# Side-chain edits in a minibinder against HupF

The target is HupF, a hydrogenase assembly protein from Actinomycetes, though the sequence used may cover just one domain. Its site is a largely hydrophobic surface formed by strands, a helix and nearby loops, including the N-terminus.

Target sequence: MCLGIPGELVDTVDEQPDLAVVMVSGVRRKINVALLSDQDLRLGDWVLVHVGFALSKISEDEARAVLSFLSSLGTPYDDELNALRESNIG

Starting binder, 92 residues: SKLEEEVEKIYIKIVEKHDELLEEAEKGKISPEEAVDKLVEEFKDVFGEEVLEKARRKGLKILSKGPGIKDVLLALTQMNFEFLKALRKKLN

Nothing here has been tested at the bench: the structures and all changes in binding come from a model.

Binder helix 4 lies across the target's strand residues L48, H50, F53 and L55 and continues to its helix at E62, V66 and F69. Binder helix 1 meets target C2, L3, F69 and L73, while helix 3 reaches target L35 and D38. Each variant is made from the running best, initially the starting binder, and compared with it.

## 1. D to M at position 71

Binder D71, on helix 4, has no consistent partner on the target. With methionine there, computed binding goes up, and this variant becomes the running best. M71 rests against target L35, so the gain probably comes from covering a leucine that the short, charged aspartate could not use.

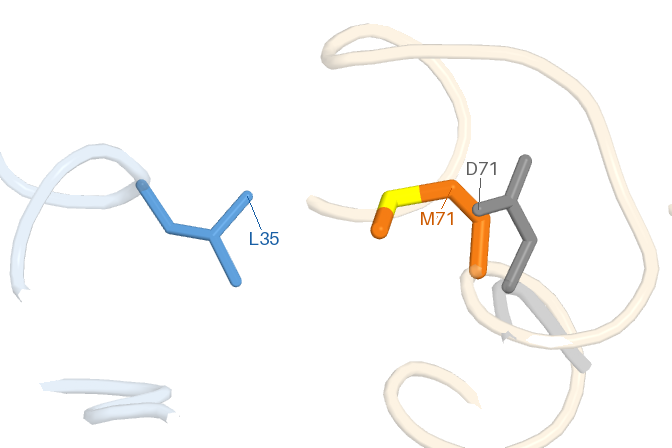
D to M at position 71 beside target L35, with the old side chain gray, the new one orange and the target's residues blue. Throughout, dashed lines are the polar contacts of just the one model drawn; only those that persist from model to model count as bonds in the text.

## 2. K to I at position 65

On helix 3, binder K65 lies along target L35 and forms a salt bridge with target D38. Predicted affinity is far lower with isoleucine, and the edit is dropped. I65 still touches L35 but cannot pair with D38, which suggests that the charge matters. Binder K70 and L74 also lose touch with target V51 and H50, respectively.

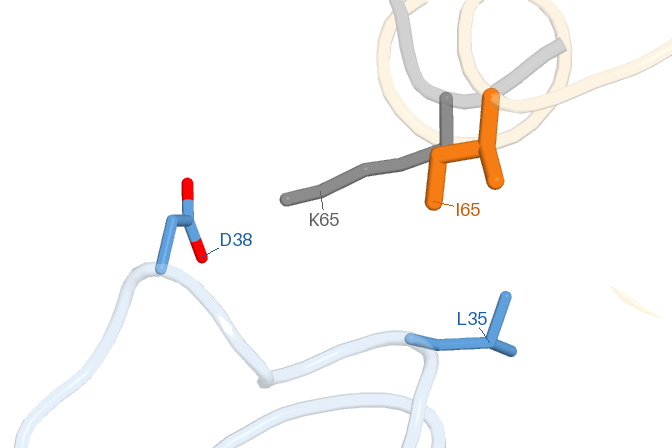
K to I at position 65, with target L35 and D38.

## 3. L to E at position 73

Binder L73, on helix 4, sits against target H50 and V51. Glutamate leaves computed binding about where it was, so leucine stays. E73 gives up V51 but keeps H50 and hydrogen-bonds to it, plausibly an even trade of hydrophobic contact for a polar one.

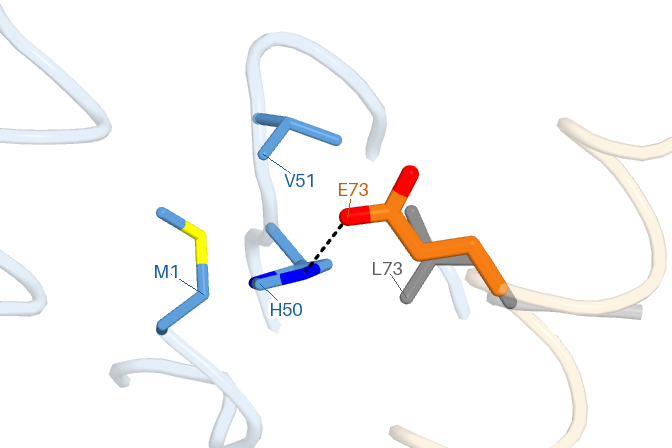
L to E at position 73, with target M1, H50 and V51.

## 4. T to F at position 77

Binder T77, midway along helix 4, is tucked among target L3, H50 and L55 and hydrogen-bonds to the histidine. The phenylalanine variant is far less likely to bind, by the model, and is set aside. It cannot be placed reliably on the target, so its contacts are unknown. The ring is probably too large for the space threonine fills.

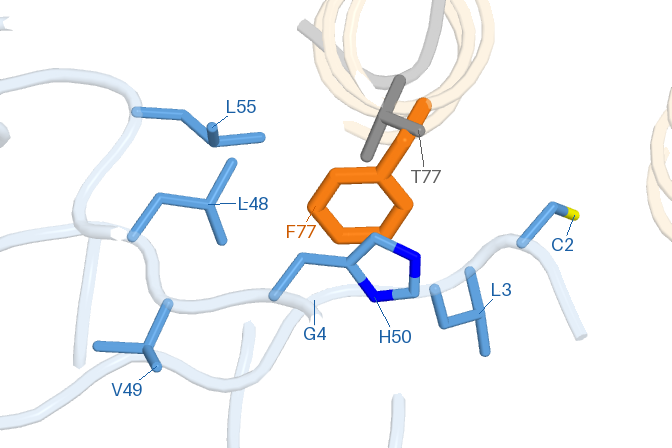
T to F at position 77, amid target residues including L3, L48, H50 and L55.

## 5. R to L at position 88

Near the end of helix 4, binder R88 leans on target A65 and F69. Leucine comes out ahead in the prediction and is carried forward. L88 keeps both partners and adds target V66, and this nonpolar patch likely suits it better than a charged residue. Elsewhere, binder helix 1 gains contacts with target F69 and L73, while binder T77 loses target L3 and binder N80 loses its hydrogen bond to the target C2 backbone.

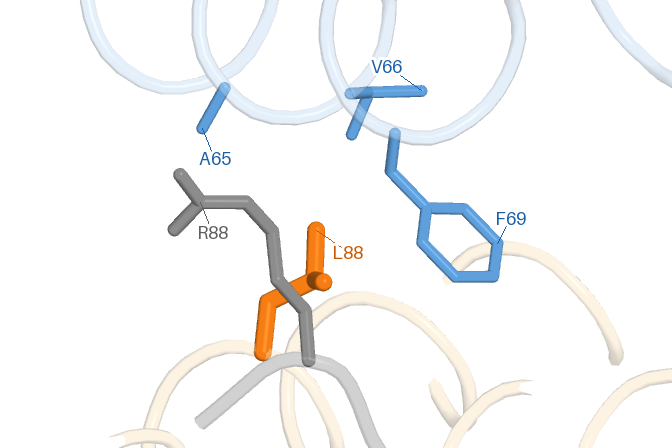
R to L at position 88, with target A65, V66 and F69.

## 6. V to L at position 15

Binder V15, on helix 1, only grazes target M1 and L3. Predicted affinity is essentially unchanged with leucine, and the edit is not kept. The longer side chain meets both residues more fully, but that closer contact brings no evident benefit.

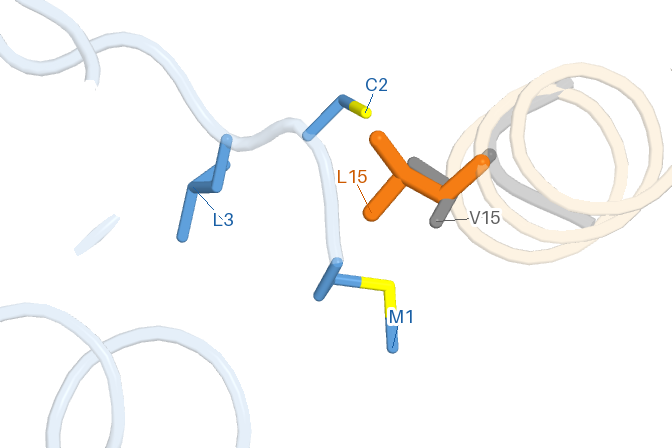
V to L at position 15, with target M1, C2 and L3.

## 7. N to T at position 80

In the running best, binder N80 on helix 4 just brushes target C2. Threonine comes out level in the prediction, so asparagine remains. T80 has no lasting contact with the target, while binder Y11 picks up target L70. There was apparently little to lose here.

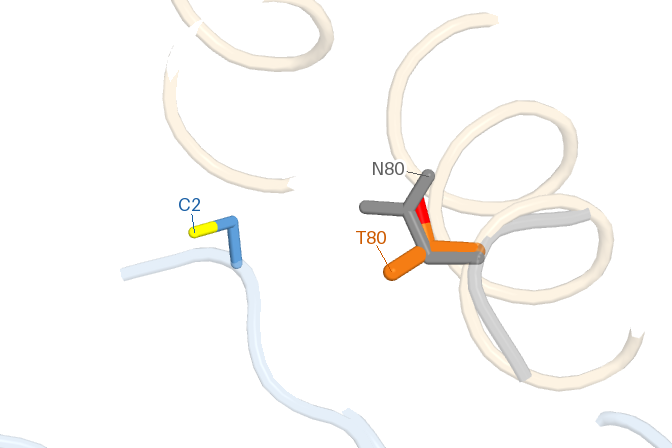
N to T at position 80, with target C2.

## 8. E to Y at position 8 and F to Y at position 81

Binder E8, on helix 1, touches target F69 and L73, while binder F81, on helix 4, nestles among target L48, I58 and V66. With both tyrosines, computed binding hardly moves, and neither is kept. Y8 retains only L73, whereas Y81 holds the same hydrophobic partners and adds a hydrogen bond to target E62. The pocket seems to accept either ring, although opposing effects of the edits could be cancelling.

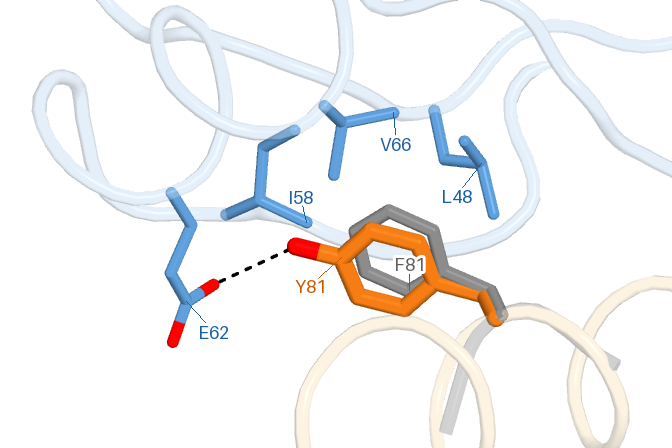
F to Y at position 81, with target L48, I58, E62 and V66.

## 9. V to L at position 7 and L to M at position 84

Binder V7, on helix 1, contacts target F69, and binder L84, on helix 4, contacts target V66 and F69. This variant is about as likely to bind, by the model, and the running best stands. L7 stays on F69, while M84 exchanges V66 for target L3. Binder T77 and N80 regain their contacts at the target's N-terminus, but binder E8 loses its partners, so the shifts may balance out.

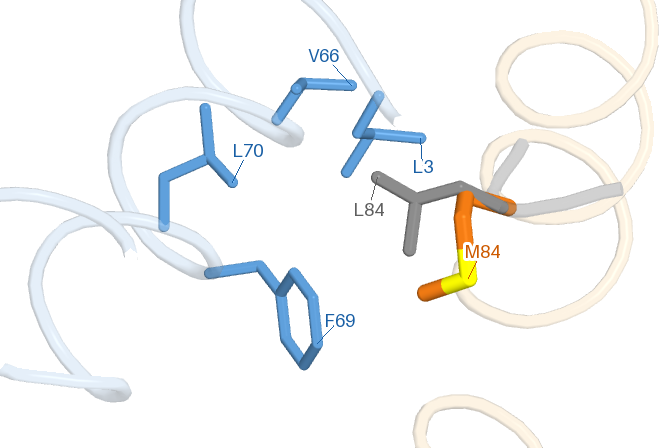
L to M at position 84, with target L3, V66, F69 and L70.

## 10. K to F at position 61 and K to L at position 85

Binder K61, on helix 3, makes glancing contact with target D38, and binder K85, on helix 4, forms a salt bridge with target E62. Computed binding goes down sharply, and both lysines stay. The model finds no dependable arrangement for this complex. Removing positive charge beside acidic target residues is a plausible cause, but neither edit can be blamed individually.

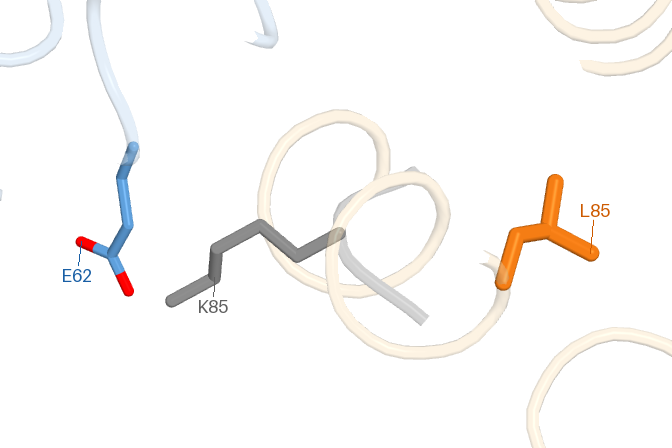
K to L at position 85 near target E62, with the variant laid onto the earlier design's pose.

## 11. L to G at position 84

Binder L84 bridges target V66 and F69. The glycine variant falls far behind in the prediction and is discarded. G84 reaches neither residue, and binder E8 slips off F69. Since the methionine-containing variant held level, the likely trouble is lost hydrophobic bulk, perhaps compounded by glycine's tendency to loosen a helix.

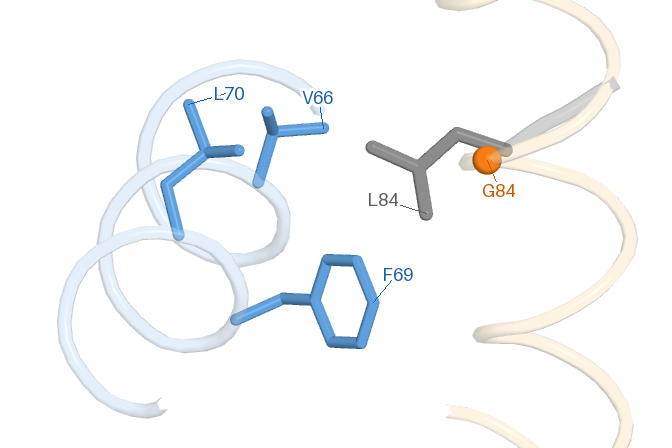
L to G at position 84, with target V66, F69 and L70.

## 12. Q to L at position 78

Binder Q78, on helix 4, hydrogen-bonds to target S56. Leucine makes no real difference to predicted affinity and is not adopted. L78 loses that bond and settles against target L55, so nonpolar contact may compensate.

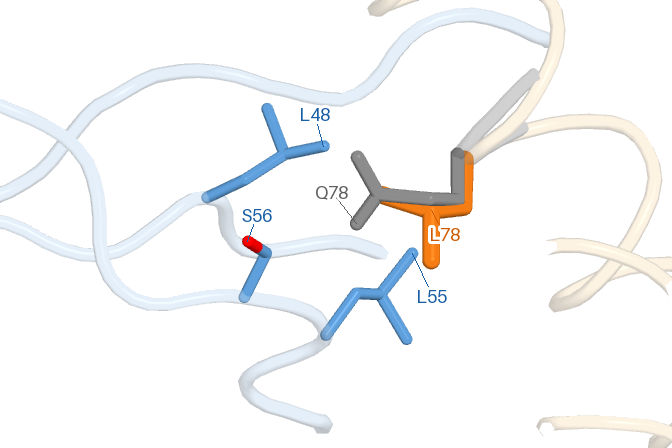
Q to L at position 78, with target L48, L55 and S56.

## 13. L to E at position 3

Binder L3, early in helix 1, makes no regular contact with the target. Computed binding holds steady with glutamate, and the running best is unchanged. E3 also stays clear of the target, which probably explains why so different a side chain matters so little.

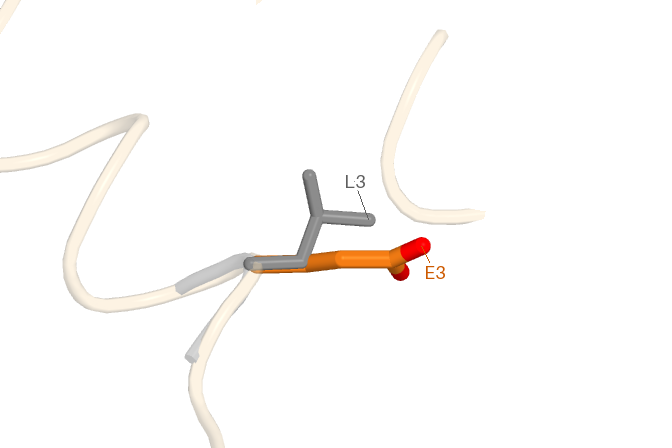
L to E at position 3, with no target residue near enough to draw.

## 14. H to S at position 18 and L to E at position 73

Binder H18, on helix 1, touches target C2, and binder L73 touches target H50 and V51. Predicted affinity is far higher for this pair, which is carried forward. S18 still meets C2, and E73 again hydrogen-bonds to H50. Binder V15 and D19 now engage target M1, and D19 hydrogen-bonds to the target C2 backbone.

The smaller serine may let helix 1 fit more closely against the target's N-terminus. E73 alone was neutral in an earlier background, which points to S18 or to the combination, but serine was never tried alone.

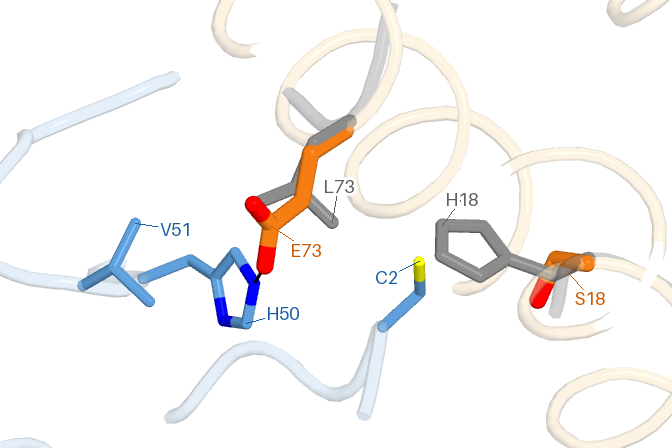
H to S at position 18 and L to E at position 73, with target C2, H50 and V51.

## 15. L to P at position 76 and F to I at position 81

On helix 4, binder L76 skims target C2, and binder F81 fills the space among target L48, I58 and V66. By the model, the double variant is much less likely to bind, and it is dropped. P76 touches C2, but I81 retains only L48. Binder E73 also loses target H50, and binder Y11 loses target L73. Proline may distort the helix and isoleucine may underfill the pocket, though their effects cannot be separated.

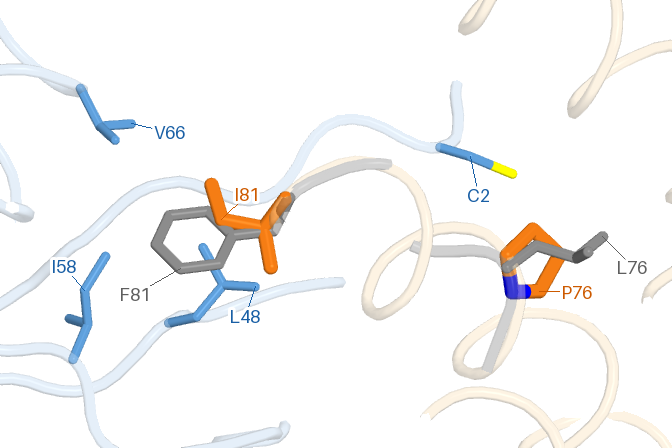
L to P at position 76 and F to I at position 81, with target C2, L48, I58 and V66.

## 16. I to L at position 12

Binder I12, on helix 1, is in marginal contact with target L73. The prediction puts leucine about even with the running best, so isoleucine stays. L12 reaches target P76, a contact that seems too peripheral to matter.

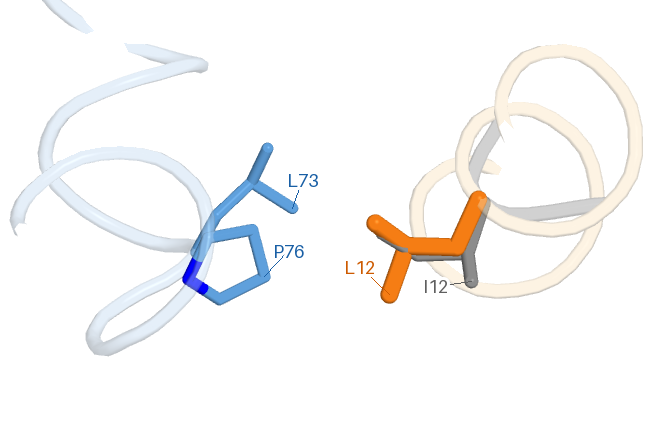
I to L at position 12, with target L73 and P76.

## The overall best and what the predictions favor

Variant 14 is the overall best, far ahead of the starting binder in predicted affinity. It carries H to S at position 18, D to M at position 71, L to E at position 73 and R to L at position 88.

Final sequence: SKLEEEVEKIYIKIVEKSDELLEEAEKGKISPEEAVDKLVEEFKDVFGEEVLEKARRKGLKILSKGPGIKMVELALTQMNFEFLKALLKKLN

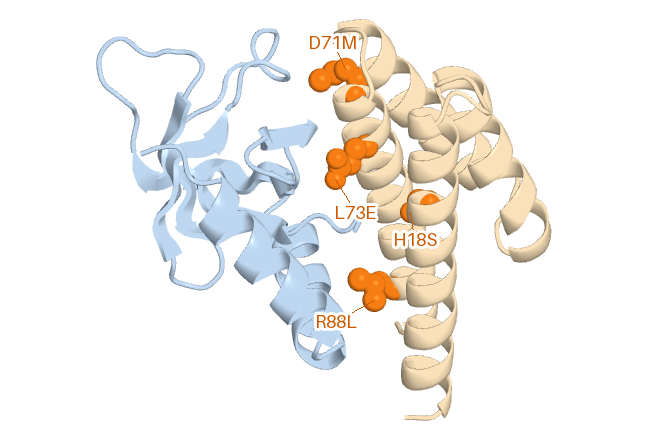
The whole final complex, with the target pale blue, the binder pale orange and side chains that differ from the start as orange spheres.

Binder helix 4 carries most of the modelled interface, and the predictions favor hydrophobic side chains along much of it: methionine at 71 against target L35, leucine at 88 against target A65, V66 and F69, and leucine-like bulk at 84. An aromatic ring at 81 appears to suit the target's L48, I58 and V66 pocket, while 77 seems to need something compact like threonine. Binder L74 on the target's strands and Y11 near its helix also make broad contact, though neither was varied.

Among polar residues, the predictions favor lysine at binder position 65 opposite target D38 and, less certainly, at 85 opposite target E62. They strongly favor serine at 18, by the target's N-terminus, together with glutamate at 73, by target H50. Modest hydrophobic swaps on helix 1 offer little. The changes to avoid are a bulky ring at 77, glycine at 84, hydrophobic replacements for the salt-bridging lysines, and proline at 76 combined with a smaller side chain at 81.